# Fitting a nanobody to a charged patch on glutaredoxin

Charged side chains are comfortable in water, and a binder that covers them must replace the interactions they give up. That is the problem at this site on a glutaredoxin from Alphaproteobacteria, where a helix bearing glutamate, isoleucine and arginines lies beside glycine-containing loops.

Target sequence: MPEIEIYTQRGCPFCVRAVALLESKKVPFKEINAPRGTQEREDAIRRSGGSTTVPQVFVGDRCLGGCDDLMSLERQGKLDAALGLGEN

Starting binder, a nanobody (VHH) of 119 residues: QVQLVESGGGLVQAGGTLKLSCAASGSSSGIRYMAWYRQAPGKQRELVASIDIYGPIYYADSVKGRFTISKDNAENTLYLRMNSLKPEDTAVYYCKAIVRRRRPGPEYWGQGTQVTVSS

Co-folded model of the target and the binder:
């Protein structure tokens, strides 16, 4: 099962919302603190293909995007599949 | 493909000023993030300053107030103006760019330009 990772920073309302959504799915995920100027932030930018903001959510090497992207996937009913839930 | 070429390095006395340039060419219209890094002998490469298309400029604490990053979009050139230079600023300075892609792609790096600050 690929790891679910979310890059965040303190004082980030979109990060709070994205984390809450992942928590509601009851899946294990790793929260990575990535303030500007850290290697973790550079990793998020590189892994997302150039998105410079947080949050950024990954399932293994696949970028699901930021808060708005997660909310869109949820509204479309596609987030569970993207997280690897409910698949056979 | 993006090519990055740095220039403007050299030898300068402490307290002096240099302006580094990084010219981007090739498929550079998709650049979303550019940064200056530096590497002193025997040390790890460190982020000095960065600029993105949507967000604020970042400076490392060690250079804040002395260095200014800017980008000329018409010339597709990244600049680093370095004022009040110190011997501790001696390093090879590298330009980095990240281009927007649907999936992760390579980071682009220049070859570097040497900055040497003498006391």
């Amino acid at each position: 099962m690929p790891e679910i990772e979310i890059y965040t920073q303190r004082g980030c309302p979109f990060c709070v919302r994205a984390v809450a959504l992942l928590e509601s799915k009851k899946v294990p995920f790793k929260e990575i603190n990535a303030p500007r100027g850290t290697q973790e932030r550079e990793d998020a930018i590189r892994r997302s293909g150039g998105s410079t903001t947080v949050p950024q959510v990954f399932v293994g090497d696949r970028c699901l995007g930021g808060c708005d992207d997660l909310m869109s996937l949820e509204r479309q009913g596609k987030l569970d599949a993207a997280l690897g839930l409910g698949e056979n | 493909q993006v090519q990055l070429v740095e220039s403007g390095g050299g030898l300068v006395q402490a307290g002096g000023t240099l302006k580094l340039s990084c010219a981007a060419s090739g498929s550079s219209s998709g650049i979303r993030y550019m940064a200056w890094y530096r590497q002193a002998p025997g040390k790890q490469r460190e982020l000095v300053a960065s600029i993105d298309i949507y967000g604020p400029i970042y400076y490392a604490d060690s250079v804040k107030g002395r260095f200014t990053i800017s980008k000329d979009n018409a010339e597709n050139t990244l600049y680093l103006r370095m004022n009040s230079l110190k011997p501790e600023d001696t390093a090879v300075y590298y330009c980095k760019a990240i281009v927007r892609r649907r999936r992760p792609g390579p980071e682009y790096w220049g070859q570097g330009t040497q900055v040497t600050v003498s006391s």

Numbering is sequential along each chain and follows no antibody scheme. All structures and binding outcomes here are computed predictions, not measurements. Each mutant is made from the running best, initially the starting design, and compared with it. Substitutions carry forward only where stated.

## CDR3 and CDR1 at the target helix

Problem: Is the P104G mutant worth synthesizing if the goal is tighter binding?

Solution: No, it is predicted to bind worse. Binder Pro104, in CDR3, rests against target Arg47, and with glycine there the complex cannot be placed reliably. Glycine removes the ring and frees the backbone, which may be costly in this version of the loop.

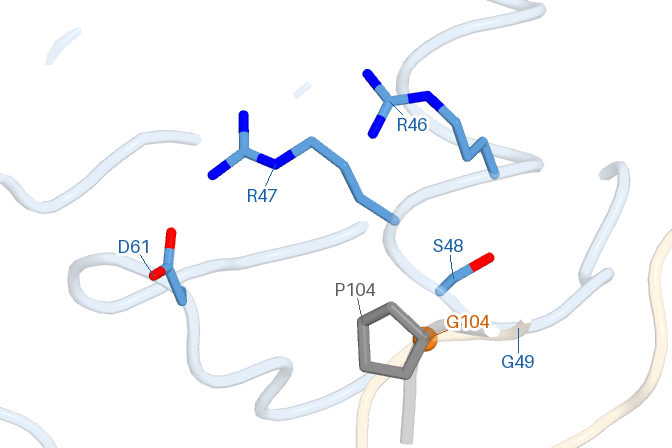
P104G, with the old side chain in gray, the new residue in orange, and target Arg46, Arg47, Ser48, Gly49 and Asp61 in blue. Dashes in these pictures mark polar contacts in a single prediction; only those that persist from model to model count as bonds in the text.

Problem: Would Y33F be preferred over the running best for engaging the target?

Solution: No, the running best is expected to bind better. Binder Tyr33, in CDR1, hydrogen-bonds to target Glu42 and lies against Glu42, Ile45 and Thr52. Phenylalanine keeps the ring but lacks the hydroxyl, and no trustworthy binding mode emerges, suggesting that the hydrogen bond matters.

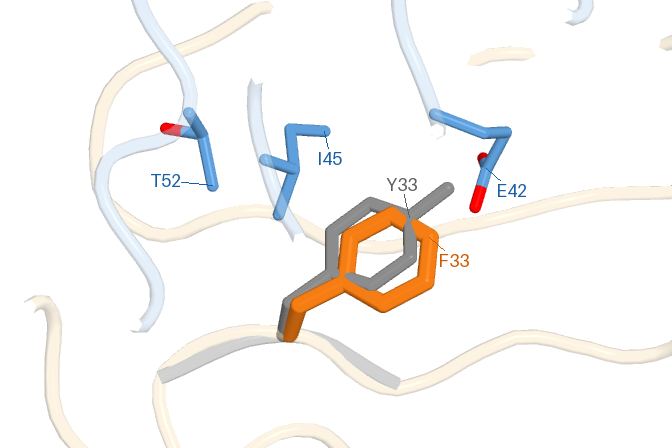
Y33F laid onto the earlier design's pose, with target Glu42, Ile45 and Thr52.

Problem: Does R100K/P104G compromise recognition of the target?

Solution: Yes, predicted recognition suffers. In the binder's CDR3, Arg100 only grazes target Gly49 and Ser51, while Pro104 leans on target Arg47. The mutant's placement is uncertain. Since P104G alone also loses, the lysine need not be responsible.

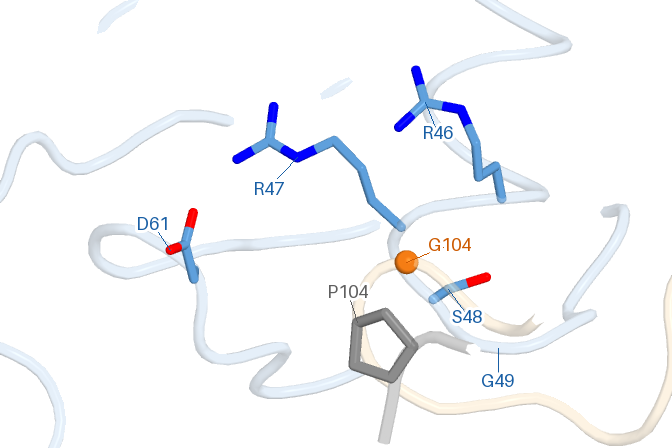
P104G from the double mutant, laid onto the earlier pose beside target Arg46 to Gly49.

## CDR2 and the far side of CDR3

Problem: Is Y54R likely to harm binding?

Solution: No, it is predicted to help, and it joins the running best. Neither tyrosine nor arginine at this CDR2 position makes a lasting target contact. Elsewhere, binder Leu47 gains packing against target Glu42, and binder Ile98 against target Arg46, so the benefit may be indirect.

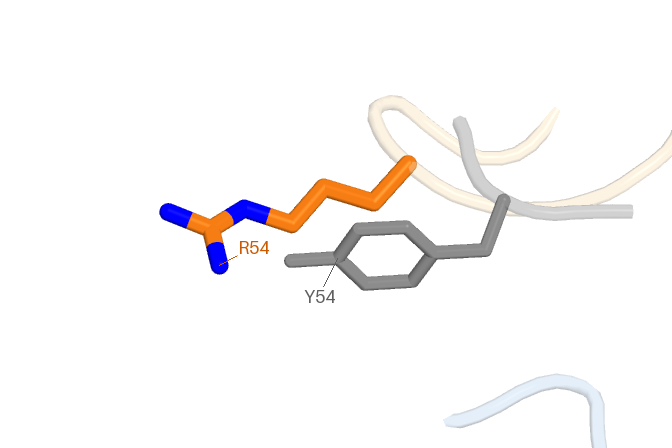
Y54R, with no target residue near enough to draw.

Problem: After P56S/P106E, does binding to the target go down?

Solution: No, predicted binding rises greatly, and both substitutions carry forward. Binder position 56, in CDR2, skims target Arg36 as either proline or serine, while position 106, in CDR3, has no steady contact before or after. Binder Arg100 settles against target Gly49, but binder Arg32 and Ile98 lose their packing on target Gly50 and Ile45, respectively.

These shifts hardly explain so large a gain. Removing two prolines may let the loops relax, though neither substitution can be credited alone.

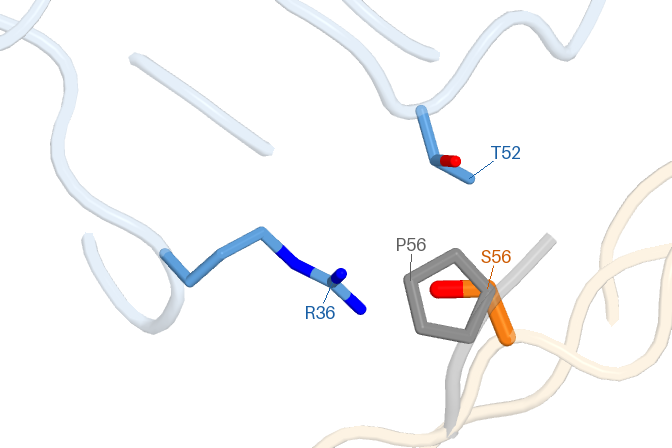
P56S with target Arg36 and Thr52.

Problem: Suppose someone swaps in Y58S. Is that an upgrade for binding?

Solution: No, it is a severe predicted downgrade. Binder Tyr58, in CDR2, covers target Arg36 and Gly37, and the serine mutant finds no dependable pose. A flat ring suits an arginine's long side chain and a glycine's exposed backbone, whereas serine is probably too small to span them.

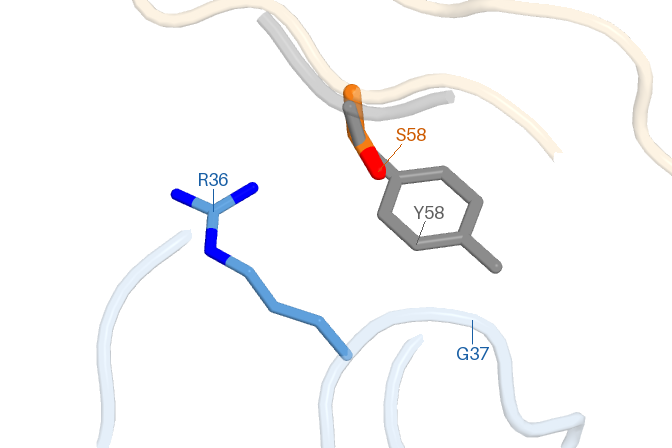
Y58S with target Arg36 and Gly37.

Problem: On the present running best, is P104G worth synthesizing for tighter binding?

Solution: Yes, it is now predicted to bind better, and it is kept. Binder Pro104's packing against target Arg47 gives way to faint glycine contacts along target Arg46 to Gly49, and binder Arg100 eases off Gly49.

The same substitution loses in the starting design, so context matters. Perhaps the nearby P106E changes which loop shapes glycine can adopt, but Y54R and P56S are also present, and the contacts do not settle the cause.

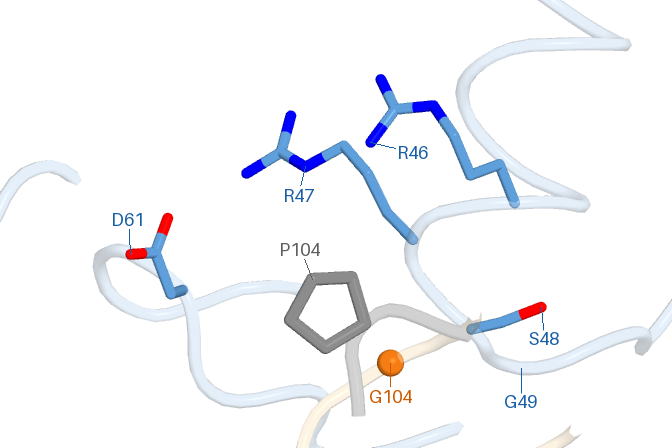
P104G with target Arg46 to Gly49 and Asp61.

Problem: Would D52N/G105D be preferred over the running best?

Solution: No, the running best is predicted to bind far better. Binder Asp52, in CDR2, touches and hydrogen-bonds to target Thr52, while binder Gly105, in CDR3, forms a backbone-to-backbone hydrogen bond with target Arg46. The mutant cannot be positioned with confidence. Asparagine may be a weaker acceptor, or a side chain at 105 may disturb the backbone pairing.

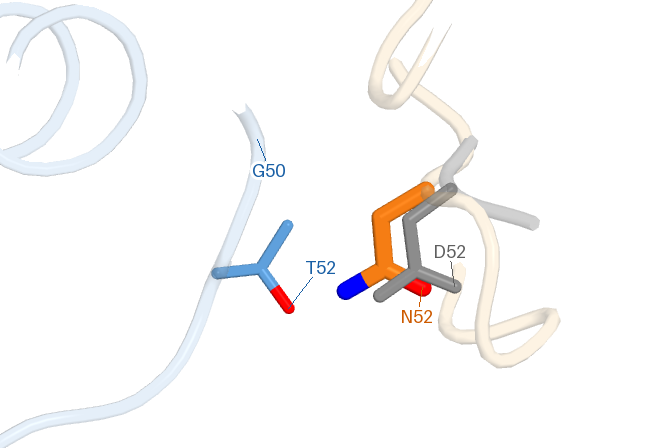
D52N laid onto the earlier pose, with target Gly50 and Thr52.

Problem: Does I57T compromise recognition?

Solution: No, modelled recognition is essentially unaffected, and Ile57 stays. This binder CDR2 position only brushes target Arg36 as either isoleucine or threonine, so its polarity probably matters little.

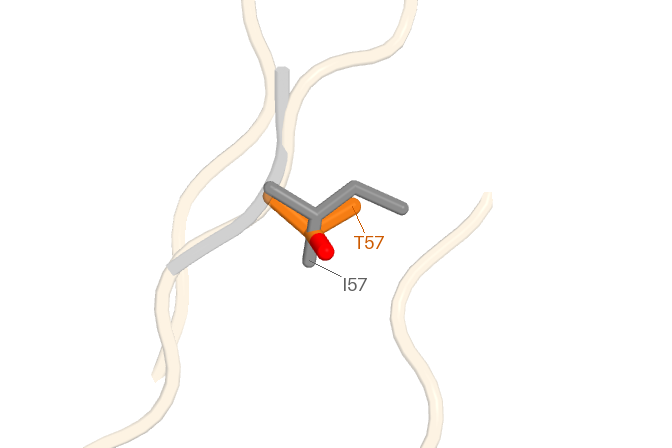
I57T, with no target residue close enough to show.

## The binder's loops around the target helix

Problem: Is Y33F likely to be harmful on the present running best?

Solution: Yes, it is predicted to be very harmful. Binder Phe33 still meets target Ile45 and Thr52 but loses the tyrosine's hydrogen bond and packing with target Glu42. Binder Lys96 also loses its salt bridge to Glu42, and binder Leu47 parts from target Gly37 and Glu42. Renewed contact between binder Ile98 and target Ile45 does not compensate. One hydroxyl appears to help organize the whole network around the glutamate.

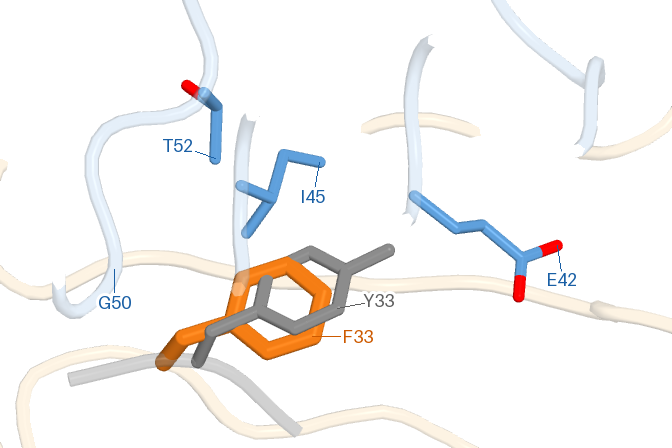
Y33F with target Glu42, Ile45, Gly50 and Thr52.

Problem: After R100K, does binding go down?

Solution: No, predicted binding stays level, and the running best is unchanged. Binder Arg100 lightly touches target Ser48 and Gly49, whereas lysine sits more firmly on Gly49. Both are long and positively charged, which may make them interchangeable here.

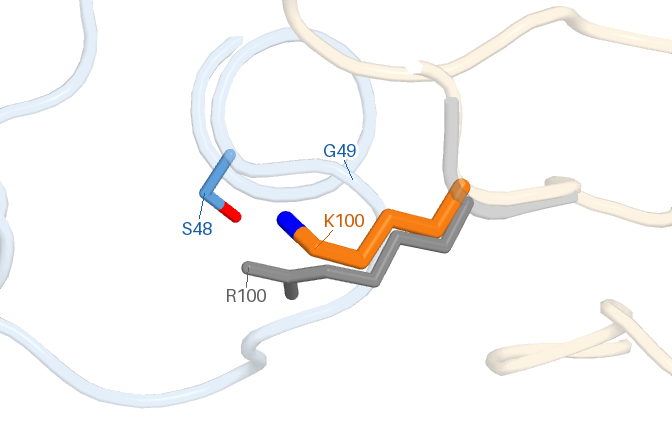
R100K with target Ser48 and Gly49.

Problem: Suppose Y58W/G105Q is swapped in. Is that an upgrade?

Solution: No, it is a large computed downgrade. Binder Trp58 covers target Arg36 and Gly37 as tyrosine does. Binder Gln105 rests on target Gly49 but lacks glycine's backbone hydrogen bond to target Arg46, and binder Glu107 loses its packing on that arginine. This points toward position 105, although the tryptophan is not tested alone.

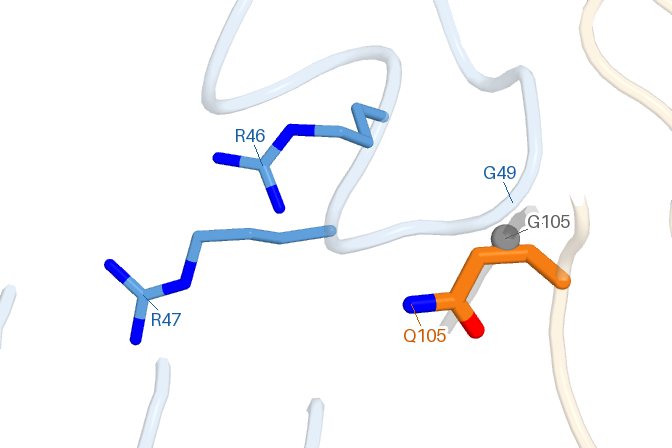
G105Q with target Arg46, Arg47 and Gly49.

Problem: Is S28T/R100K worth synthesizing for tighter binding?

Solution: Probably not; predicted binding looks unchanged. Binder position 28, in CDR1, has no persistent target contact as serine or threonine. Binder Lys100 again replaces arginine's light touch on target Ser48 and Gly49 with packing on Gly49, to no evident benefit.

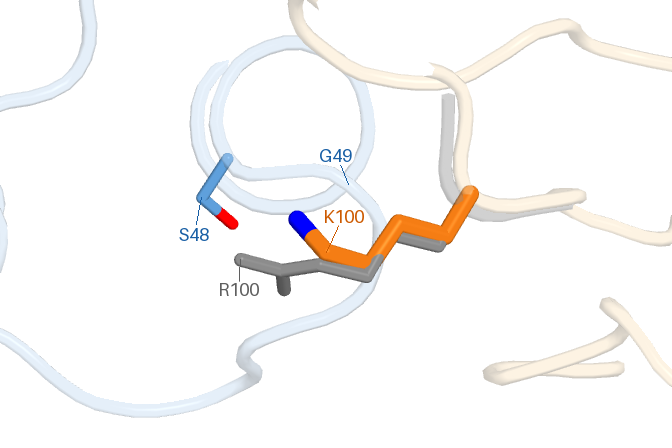
R100K from the double mutant, with target Ser48 and Gly49.

Problem: Would S28T alone be preferred over the running best?

Solution: No; neither is expected to bind better. Serine and threonine both lack a steady target partner here, so the added methyl group presumably has nothing to act on.

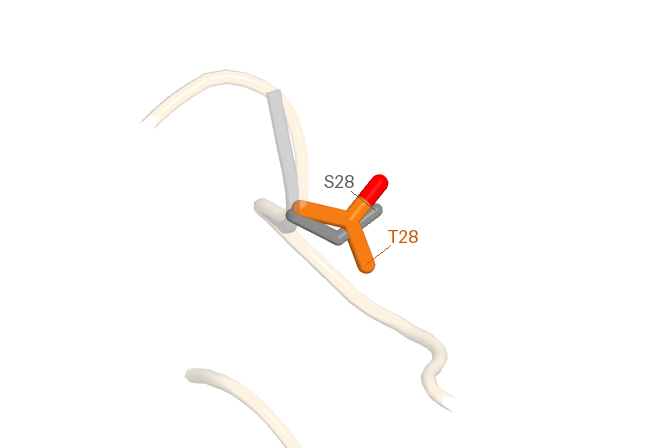
S28T, with no target residue within drawing distance.

Problem: Does Y33Q compromise recognition?

Solution: Yes, predicted recognition is badly compromised. Binder Tyr33 bonds to target Glu42 while contacting Ile45 and Thr52, and the glutamine mutant yields no reliable arrangement. An amide can donate a hydrogen bond, but it probably lacks the reach and broad surface of the phenol.

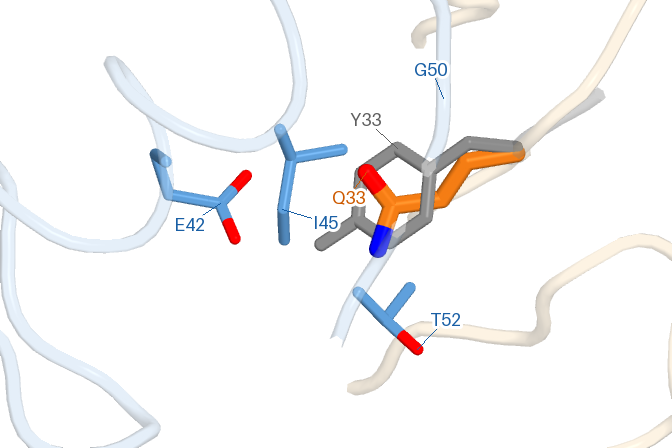
Y33Q laid onto the earlier pose, with target Glu42, Ile45, Gly50 and Thr52.

## CDR2 and CDR1 beside the target's loops

Problem: Is D52Y/I57V likely to harm binding?

Solution: Yes, the predicted harm is large. Binder Asp52 hydrogen-bonds to target Thr52, and binder Ile57 grazes target Arg36, but where the mutant sits is unclear. Because position 57 tolerates threonine, which resembles valine in shape, the bulky tyrosine is the likelier cause.

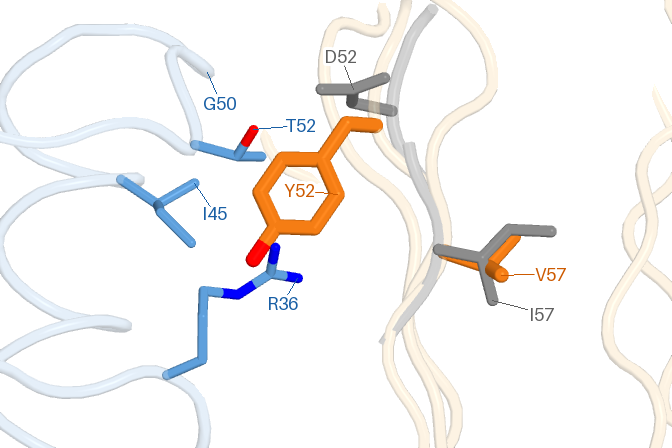
D52Y/I57V laid onto the earlier pose, with target Arg36, Ile45, Gly50 and Thr52.

Problem: After Y58N, does binding go down?

Solution: Yes, predicted binding falls sharply. Where binder Tyr58 covers target Arg36 and Gly37, asparagine scarcely reaches Arg36. Binder Leu47 also leaves Gly37, and binder Ser50 loses its hydrogen bond to Arg36. As with Y58S, a small polar side chain seems unable to replace the ring.

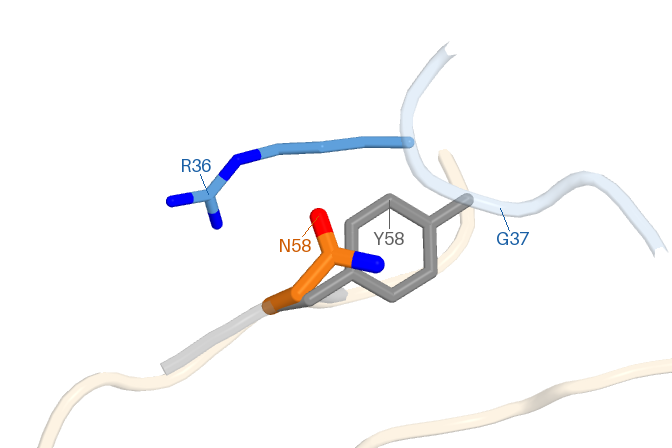
Y58N with target Arg36 and Gly37.

Problem: Suppose someone introduces D52S/G104Y. Is that an upgrade?

Solution: No, it is a steep downgrade in modelled binding. Binder Ser52 keeps only a faint contact with target Thr52, without aspartate's hydrogen bond. Binder Tyr104 merely skims target Arg46, Arg47 and Gly49, much as glycine does. Target Arg36 gains a hydrogen bond from binder Ser56 but loses the one with binder Ser50, and binder Tyr37 stops packing against target Glu42. The lost bond at position 52 is a plausible cause, but either substitution could contribute.

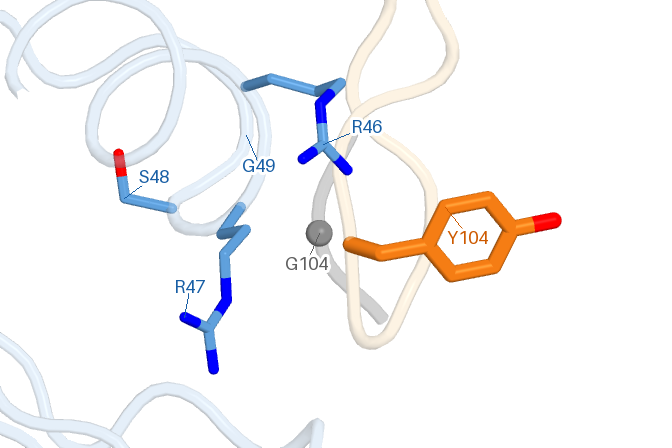
G104Y with target Arg46, Arg47, Ser48 and Gly49.

Problem: Is Y33K worth synthesizing for tighter binding?

Solution: No, it is predicted to bind far worse. Binder Tyr33 engages target Glu42, Ile45 and Thr52, whereas lysine gives no convincing pose. Lysine could in principle pair with the glutamate, but it lacks the ring, and binder Lys96 already supplies a positive partner there.

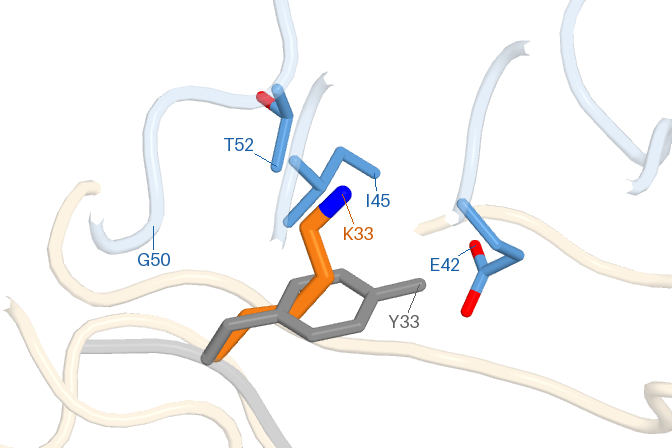
Y33K laid onto the earlier pose, with target Glu42, Ile45, Gly50 and Thr52.

## The whole interface

The best design overall carries Y54R/P56S/P104G/P106E. It is predicted to bind far better than the start, and its interface is modelled with confidence.

Final sequence: QVQLVESGGGLVQAGGTLKLSCAASGSSSGIRYMAWYRQAPGKQRELVASIDIRGSIYYADSVKGRFTISKDNAENTLYLRMNSLKPEDTAVYYCKAIVRRRRGGEEYWGQGTQVTVSS

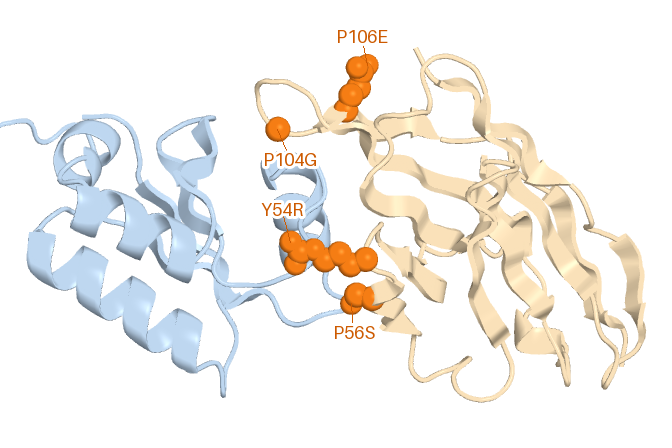
The final complex, with the target in pale blue, the binder in pale orange, and side chains that differ from the start as orange spheres.

The predictions favor a binder that surrounds target Glu42, with hydrogen bonds from Tyr33 and Tyr37, a salt bridge from Lys96 and packing from Leu47. Binder position 33 appears to need both ring and hydroxyl, since phenylalanine, glutamine and lysine all lose.

At the target's loops, they favor an aromatic binder Tyr58 over target Arg36 and Gly37, with binder Ser50 hydrogen-bonded to that arginine and the short, acidic binder Asp52 bonded to target Thr52. Target Arg46 takes packing from binder Ile98 and Glu107 and a backbone bond from binder Gly105. The case for keeping Asp52 and Gly105 rests on double mutants only.

The predicted gains come from binder positions around this core: arginine at 54, serine at 56 together with glutamate at 106, and glycine at 104 once those are present. The modest substitutions tried at 28, 57 and 100 make little difference. The predictions thus favor varying the periphery while avoiding any loss of the phenol at 33, small polar residues at 58, and changes that disturb the hydrogen bonds at 52 and 105.